Target, an endonuclease/exonuclease/phosphatase domain-containing protein from Candidatus Pacearchaeota archaeon (possibly one domain of it): MRIITWNCNGEFDIDQFGDFDLFFVQRMCHSMAFTLPYAWNYVENYPNRGLGIISKERQLDHNCEYGRFSWYKEGADNTQGKYWQTLTTNMNTSSGLIPIRFINALPSYPEEDGSITDENRILQTSELLDLVSYNSVLVGDFHSSDDQLEDKICLENRSLTNHITEGTFTCNNGFIDSIDKIITTKISPIKISNVSVVKYDRDDPVGHWPIAFELEI

Starting binder, a minibinder of 63 residues: EIFDDFDADSLADIFDSIPFENLPDGVTETYRVIDIDDGLEYIFEITRNGDDLIMSLRISELD

The two are predicted to dock like this:
Amino acid sequence: MRIITWNCNGEFDIDQFGDFDLFFVQRMCHSMAFTLPYAWNYVENYPNRGLGIISKERQLDHNCEYGRFSWYKEGADNTQGKYWQTLTTNMNTSSGLIPIRFINALPSYPEEDGSITDENRILQTSELLDLVSYNSVLVGDFHSSDDQLEDKICLENRSLTNHITEGTFTCNNGFIDSIDKIITTKISPIKISNVSVVKYDRDDPVGHWPIAFELEI
Amino acid sequence: EIFDDFDADSLADIFDSIPFENLPDGVTETYRVIDIDDGLEYIFEITRNGDDLIMSLRISELD
């Protein structure tokens, strides 16, 4: 199963990304969804920006749900995460059907003016990490790398691993940061492989890149 | 491919016709579009949760 995760920040041409089974999108505008020849689910986090799950299968007859973060600052800046989104699907194995739960999220971004702090981001990150079980895959934009001590401790304390080791975000100054994540338990029936950044031609090199990976049971 | 024949204008027209501010909070509205030529049914759902949109599209083959 080939999967893509991306903070697209608006609209994109889905035909540029080739074949995929699932595409998890953060900060997608709802008008983008109407252009898709696929099944999809959309949860608005912010005016005309939301979480999307796009499936190559025409029938998304999987259980799609959403949840609200326990902490959410009303009236804060428009970049704040409000919801997370889930897809549960059954996958065939030699031992029968195993339910796999995908979690798509965009936690709140710390603001320079202090209206949203890094502690607030860590609260939301911790809530998401608490959702991850042995049959879960958490994807999304976490605004911070695993090199930061708080993020590293959050993963280690829960026996979780991030499968992204390459840079995912081109900064204004040209530095490449790794702030998008693919998270499972360290011991899992899920095999994540062939994790790669999708380098496509774009005019502005700044921002998030799509991350593709393979999932097997 | 059949997905390139998907009429995005039809979904956009349905969306533009929905009085979102007048939808009851937490109530799901369902819209069906039949494409006889391709043998497909499109099921669009929209729910208003406060100011937030929750939407989905499903695509089935007609029997």
């Amino acid at each position: 199963m080939r999967i893509i995760t991306w903070n697209c920040n608006g609209e994109f041409d889905i035909d540029q990304f080739g074949d995929f089974d699932l595409f998890f999108v953060q900060r997608m505008c709802h008008s983008m969804a109407f252009t898709l020849p696929y099944a999809w689910n959309y949860v608005e986090n912010y005016p005309n920006r939301g979480l999307g799950i796009i499936s190559k299968e025409r029938q998304l007859d999987h259980n799609c749900e959403y949840g609200r973060f326990s902490w959410y600052k009303e009236g804060a800046d428009n970049t704040q995460g409000k919801y997370w989104q889930t897809l549960t699907t059954n996958m065939n194995t030699s031992s029968g059907l195993i339910p796999i739960r995908f979690i798509n999220a965009l936690p709140s971004y710390p603001e320079e003016d202090g209206s949203i702090t890094d502690e607030n981001r860590i609260l939301q990150t911790s809530e998401l990490l608490d959702l991850v079980s042995y049959n879960s895959v958490l994807v999304g934009d976490f605004h911070s790398s695993d090199d930061q001590l708080e993020d590293k401790i959050c993963l280690e304390n829960r026996s979780l691993t991030n499968h992204i080791t390459e840079g995912t975000f081109t900064c204004n100054n040209g530095f490449i940061d790794s702030i998008d994540k693919i998270i499972t338990t360290k011991i899992s029936p899920i095999k994540i492989s062939n994790v790669s950044v999708v380098k496509y031609d774009r005019d502005d090199p700044v921002g998030h890149w799509p991350i593709a990976f393979e999932l097997e049971i | 491919e059949i997905f390139d024949d998907f009429d995005a204008d039809s979904l956009a027209d349905i969306f533009d016709s929905i009085p979102f501010e007048n939808l009851p909070d937490g109530v799901t509205e369902t819209y069906r579009v039949i494409d006889i030529d391709d043998g497909l049914e499109y099921i669009f759902e929209i729910t208003r949760n406060g100011d937030d949109l929750i939407m989905s599209l499903r695509i089935s083959e007609l029997d």

The site on the target has two parts. One is a strand, A39 to E44, whose edge is open to pairing and whose W40 and Y42 offer aromatic surface. The other is a short helix carrying H30, S31, F34 and T35. Loop residues L36 to Y38, R58, Q59 and K82 surround them, with Y66 and Y83 on nearby strands.

The starting binder laid its last strand, residues 52 to 59, along the target strand. L53, M55 and L57 paired backbone to backbone with target E44, Y42 and W40, and I59 did the same with target R58 and Q59. M55 sat centrally, its side chain against target H30, F34, W40 and Y42. L11 and F15, on the binder's first helix, covered target F34, and F44 on the neighbouring strand touched target F34 and W40. At one end, D52 formed a salt bridge with target K82, though it also lay near the like-charged E44.

Every structure and every outcome below was computed; nobody has measured whether any of these proteins bind.

## Design 1: L11Y/F15Y/L53M/L57F

Under L11Y/F15Y/L53M/L57F, interaction with the target was predicted to be disfavoured, so the starting binder remained the best design so far. Y11 still covered target F34, and Y15 added a hydrogen bond to target H30. M53 kept all of L53's contacts with target E44, while F57 kept W40 and reached Y38. The losses were at the edge, where binder L40 left target R58 and I59 left Y38. Those may have contributed, but the contacts do not really account for the result.

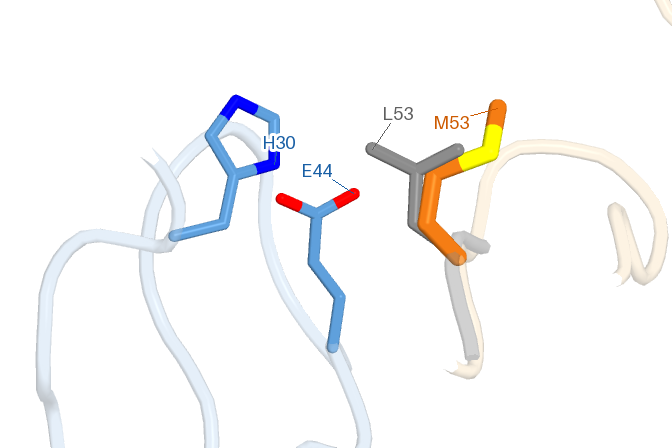
Close-up of L53M near target H30 and E44, with the old side chain in gray, the new one in orange and the target's residues in blue. In every panel, a dashed line is a polar contact in that particular model; the text goes by what most predictions agree on, which may be fewer bonds.

## Design 2: F6Y/M55D/I59V

The engagement of F6Y/M55D/I59V with the target was predicted to fade badly, and none of the three mutations was kept. Position 6 had no steady contact with the target before or after. D55 gained a hydrogen bond to target H30 but lost the side-chain contacts with F34 and Y42. V59, shorter than isoleucine, no longer touched target Y38. A likely reason is that a charged aspartate poorly replaces a greasy methionine between aromatic rings, though I59V may have added to the damage.

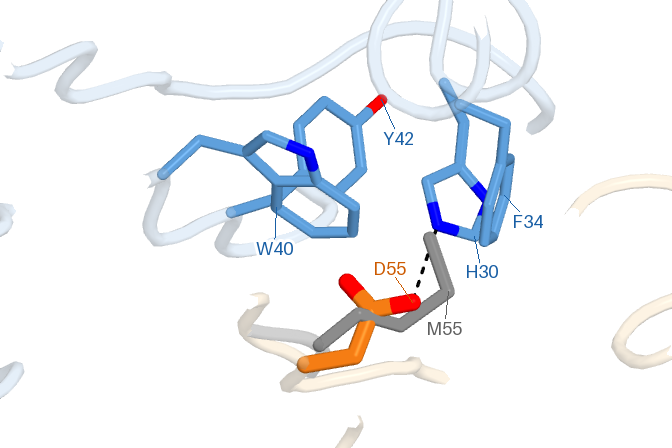
Close-up of M55D, with target H30, F34, W40 and Y42.

## Design 3: F3Y/A8I/M55W/L57Q

Now, when it came to F3Y/A8I/M55W/L57Q, binding to the target was expected to get much worse, and the starting binder stayed in place. On paper the interface looked healthy. W55 touched the same four target residues as M55, and the side chain of Q57 made new hydrogen bonds to the backbone of target L36 and Y38. Against that, F15 lost target H30 and L53 lost its packing against E44. Tryptophan's bulk may have been hard to fit in the centre, but with four mutations together that is only a guess.

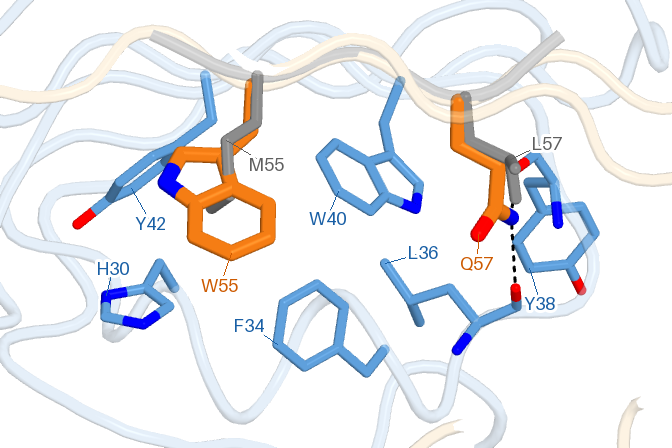
Close-up of M55W and L57Q, with target F34, L36, Y38, W40 and Y42 among the residues drawn.

## Design 4: F3G/F15Q/D52R/I59N

Relative to the best design so far, F3G/F15Q/D52R/I59N seemed to disfavor complex formation strongly, and it was dropped. The modelling could not settle on a placement for this binder, so there are no new contacts to read. What was at stake is clear from the old ones: F15 against target H30 and F34, D52 in its salt bridge with K82, and I59 against Y38 and R58. Reversing the charge at 52 would set arginine against a lysine, a plausible part of the failure, alongside the loss of two greasy side chains.

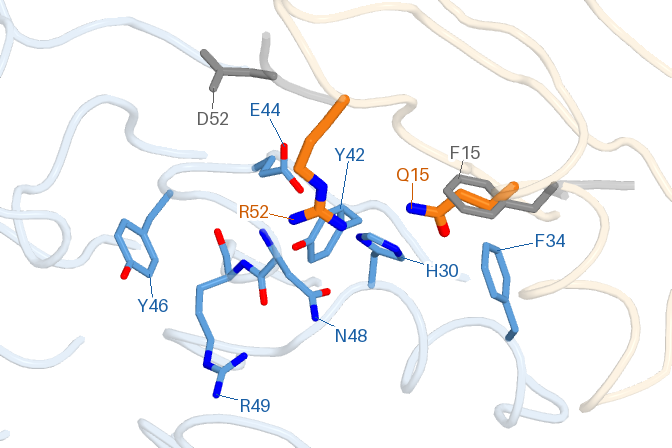
Close-up of D52R and F15Q, the variant laid onto the earlier design's pose, with target H30, F34 and E44 among the residues drawn.

## Design 5: F3I/F44V/E61M

Under F3I/F44V/E61M, interaction with the target was predicted to be essentially unaffected, and the starting binder was retained. V44 still touched target F34 but, being smaller than phenylalanine, no longer reached W40. I3 picked up target P37 and Y38, which F3 had not touched. Binder L40 and I59 both came away from target R58. The new loop contacts may have offset the losses, though the trial cannot separate them.

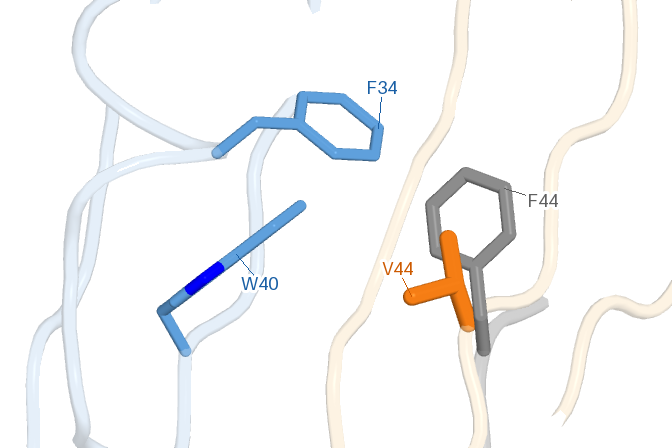
Close-up of F44V, with target F34 and W40.

## Design 6: F3D/L40Y/S60Q

The engagement of F3D/L40Y/S60Q with the target was predicted to remain steady, and these mutations were not carried forward. Y40 rested against target R58 just as L40 had. D3 touched nothing on the target, like F3 before it, and Q60 gave up only the slight contact S60 had made with Q59. An even result fits changes at the rim that left the main contacts alone.

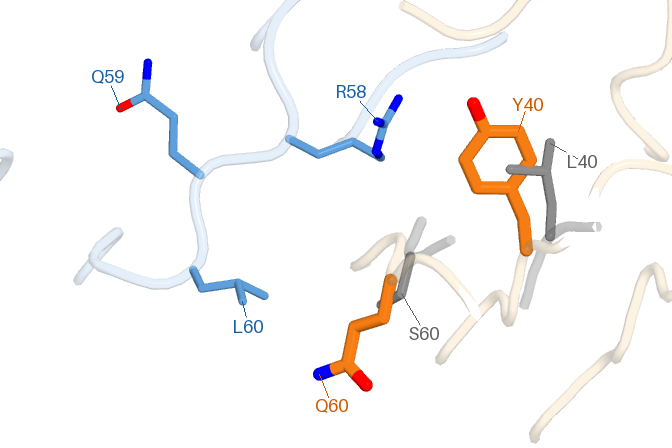
Close-up of L40Y and S60Q, with target R58, Q59 and L60.

## Design 7: D13E/F15Y/L57N/R58V

Now, when it came to D13E/F15Y/L57N/R58V, binding to the target was predicted to get better, and all four mutations were carried forward in a new best design. Y15 held target H30 and F34 and added S31. N57 kept the backbone pairing with target W40, and its side chain added hydrogen bonds to the backbone of Y38 and W40. V58 settled against target Q59, while E13 faced away from the target. I18 and F20 now met target F34, and binder Y42 met P37. The extra hydrogen bonding by asparagine, which leucine's side chain cannot offer, is a reasonable partial explanation, but no single mutation can claim the gain.

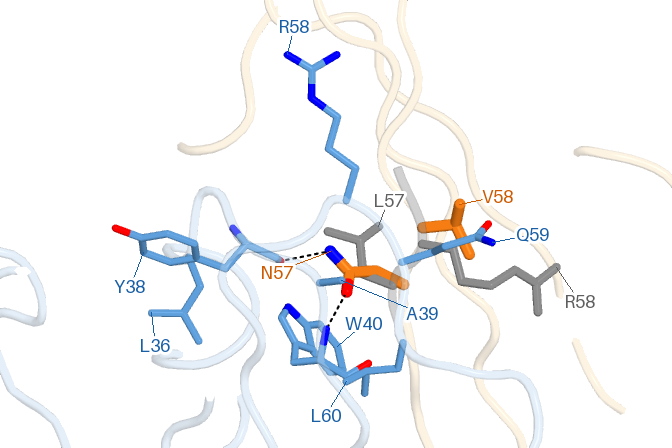
Close-up of L57N and R58V, with target Y38, A39, W40 and Q59 among the residues drawn.

## Design 8: F6T/V27I/E29V

Relative to the new best design so far, F6T/V27I/E29V seemed to disfavor complex formation by a wide margin, and it was set aside. None of the three positions had held a steady contact with the target, and the changed binder could not be placed with confidence. The interface therefore gives no direct explanation. Swapping a large greasy phenylalanine for a small polar threonine may have disturbed the binder's own fold, but that remains an inference.

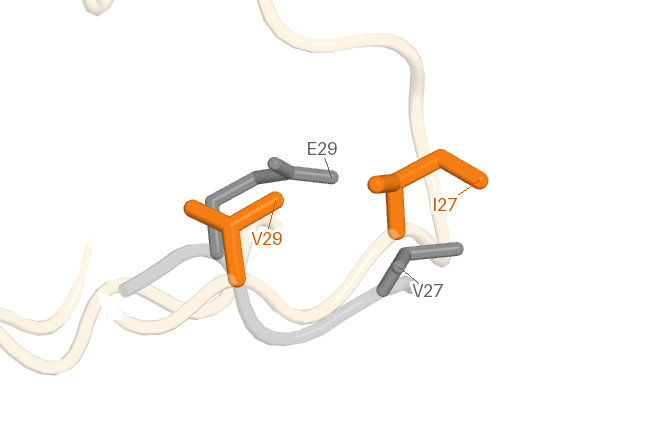
Close-up of V27I and E29V, the variant laid onto the earlier design's pose, with no target residue close enough to be drawn.

## Design 9: L53K/M55E/I59T

Under L53K/M55E/I59T, interaction with the target was predicted to be strongly disfavoured, leaving the best design unchanged. All three mutations fell on the pairing strand, and no dependable placement emerged. Before the change, L53 had touched target H30 and E44, M55 had sat among F34, W40 and Y42 as well as H30, and I59 had covered Y38 and R58. Putting two charged side chains and a smaller polar one where greasy ones had been probably cost much of that contact.

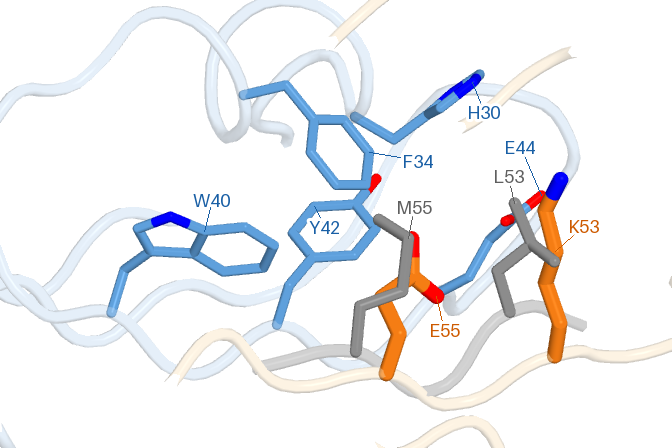
Close-up of M55E and L53K, with target H30, F34, W40, Y42 and E44.

## Design 10: D9T/A12T/L53V

The engagement of D9T/A12T/L53V with the target was predicted to intensify, and this became the best design so far, with all three mutations kept. V53 preserved everything L53 had done: contact with target H30 and E44, and backbone hydrogen bonds to E44. T12, on the first helix, came just within reach of target F34, and T9 touched nothing. Such small differences do not explain the gain, nor do they show which mutation mattered.

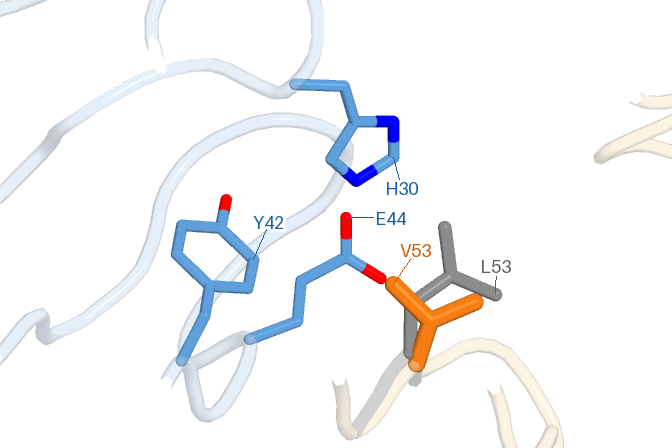
Close-up of L53V, with target H30, Y42 and E44.

## Design 11: I46V/M55A/N57I

Now, when it came to I46V/M55A/N57I, binding to the target was expected to get much worse, so the mutations were rejected. A55 kept its backbone pairing with target Y42 but lost the side-chain contact there. I57 kept the pairing with W40 but not the side-chain hydrogen bonds to the backbone of Y38 and W40. V46 grazed F34 as I46 had, while binder F44 lost W40. Alanine is probably too small to fill methionine's place, and the lost hydrogen bonds may have compounded this.

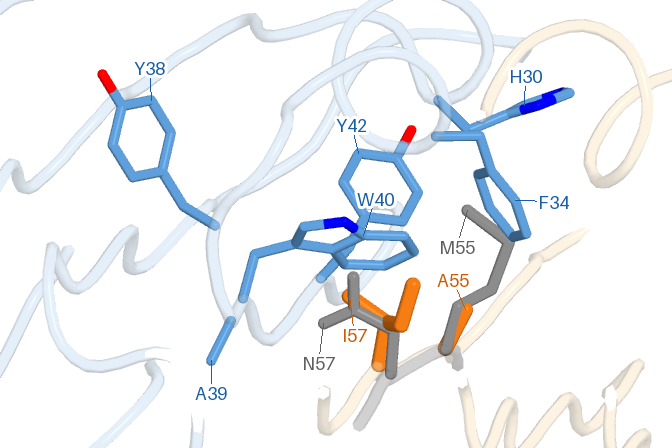
Close-up of M55A and N57I, with target F34, Y38, W40 and Y42 among the residues drawn.

## Design 12: A8S/D16E/F44L

Relative to the best design so far, A8S/D16E/F44L seemed to disfavor complex formation with the target, and it was not adopted. Positions 8 and 16 had no steady contact with the target. L44 still touched target F34 and W40, but N57 lost A39 and its hydrogen bond to the W40 backbone, and E61 lost its salt bridge with target R58. Leucine lacks phenylalanine's aromatic ring, which may matter beside two aromatic residues.

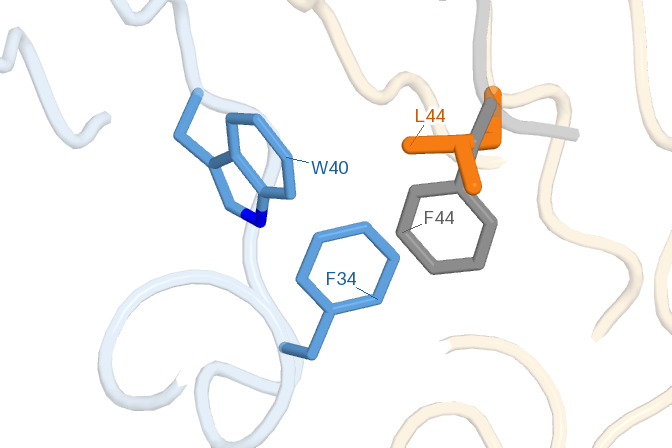
Close-up of F44L, with target F34 and W40.

## Design 13: T12I/F44L/V53T/N57D

Under T12I/F44L/V53T/N57D, interaction with the target was predicted to be strongly disfavoured, and the best design stood. No reliable placement was found. The mutations touched V53, which met target H30 and E44, and N57, which held the backbone of Y38 and W40, as well as F44 and the lightly touching T12. Replacing neutral asparagine with charged aspartate is one plausible source of trouble, but the four changes cannot be untangled.

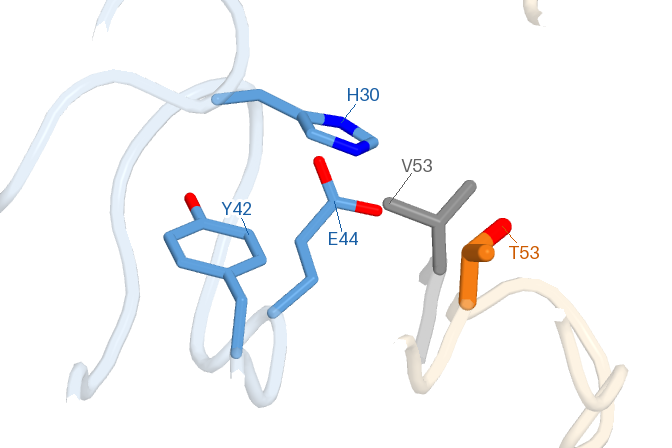
Close-up of V53T, with target H30, Y42 and E44.

## Design 14: F20Y/M55I/V58G

The engagement of F20Y/M55I/V58G with the target was predicted to fade sharply, and the mutations were discarded. Again the binder had no trustworthy placement. F20 had touched target H30, M55 had covered F34, W40 and Y42, and V58 had rested on Q59. Glycine removes the side chain at 58 altogether, which may have hurt. Isoleucine is greasy like methionine, so loss of greasiness cannot be the explanation at 55.

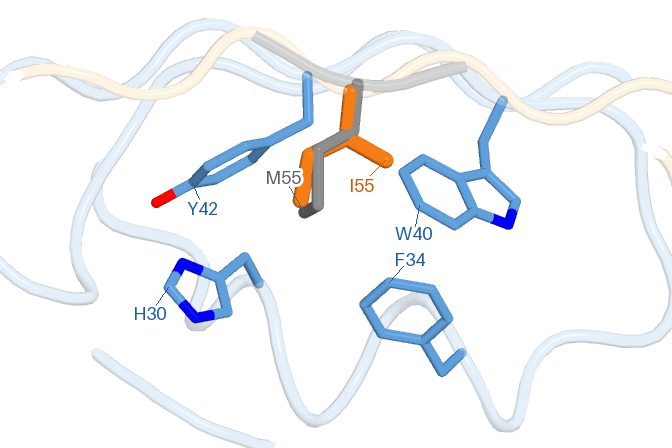
Close-up of M55I, with target H30, F34, W40 and Y42.

## Design 15: E21A/F44L/D63Q

Now, when it came to E21A/F44L/D63Q, binding to the target was predicted to get worse, and nothing was carried forward. Positions 21 and 63 touched no target residue before or after. L44 again kept target F34 and W40, yet V53 lost H30, and N57 lost A39 and its hydrogen bond to the W40 backbone. The missing aromatic ring at 44 is again a plausible reason, though not an isolated one.

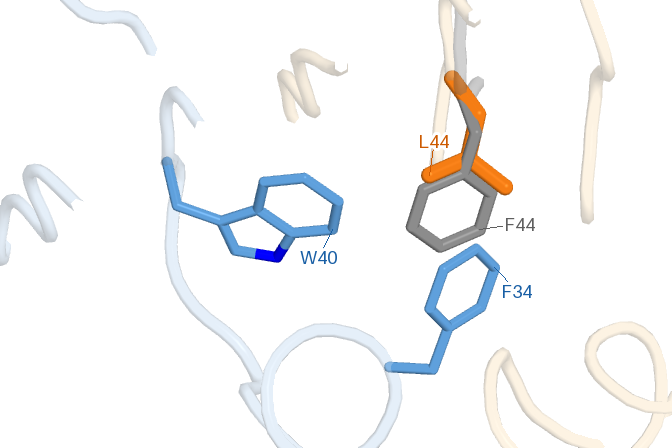
Close-up of F44L, with target F34 and W40.

## Design 16: I14L/E29V/S60E

Relative to the best design so far, I14L/E29V/S60E seemed to disfavor complex formation with the target, and it was not kept. L14 and V29 made no steady contact with the target, as before. E60 came only faintly near target R58, an opposite charge that might have been expected to help. The contacts do not explain the decline.

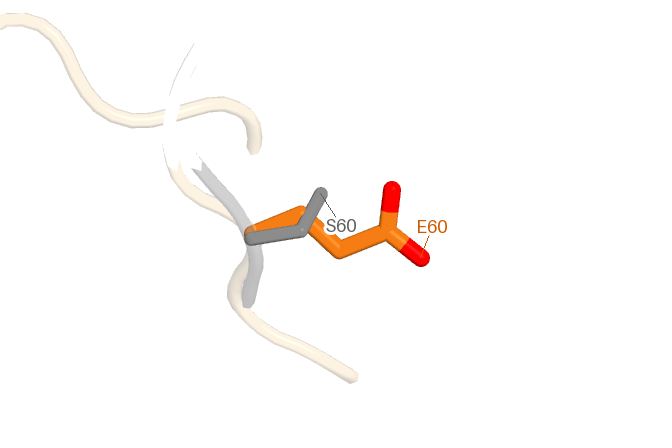
Close-up of S60E, with no target residue close enough to be drawn.

## The final design

The best design overall was the one that added D9T/A12T/L53V to D13E/F15Y/L57N/R58V. It was predicted to bind better than the starting binder, with a confidently modelled interface.

Final binder: EIFDDFDATSLTEIYDSIPFENLPDGVTETYRVIDIDDGLEYIFEITRNGDDVIMSNVISELD

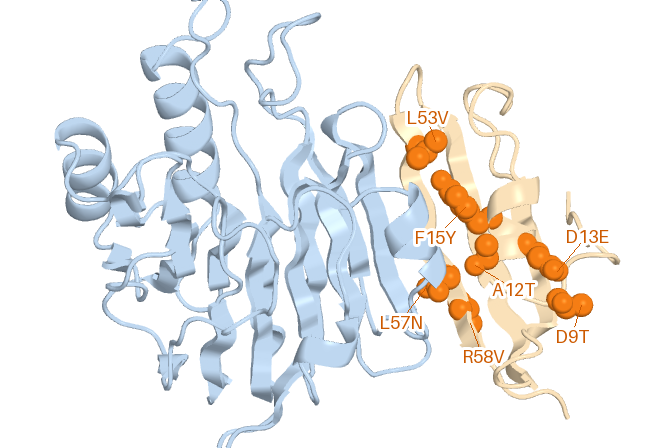
The whole final complex, with the target in pale blue, the binder in pale orange and the side chains that differ from the start as orange spheres.

## What this target wants from a binder

The predictions favor a binder strand that pairs with the target's A39 to E44 edge and keeps methionine at 55, against target F34, W40 and Y42. Aspartate, glutamate, alanine, tryptophan and isoleucine there all appeared in much weaker designs, though always with other mutations.

At 53, valine or leucine suited the spot by target H30 and E44, while lysine and threonine appeared only in failures. At 57, asparagine was the favored choice. Glutamine also reached the target's backbone but came in a poor design alongside M55W, so hydrogen bonding alone does not settle the matter. Isoleucine is the safer choice at 59, since valine, asparagine and threonine all accompanied large losses.

Target F34 favors an aromatic residue at 15, where both phenylalanine and tyrosine served, and phenylalanine at 44. Leucine at 44 recurred in weaker designs, whereas valine came through once without a predicted loss. Aspartate at 52 suits target K82, and arginine there is best avoided. The rim is more forgiving: position 40 accepted leucine or tyrosine. Finally, residues that never touch the target still deserve care, because some designs altered there also declined.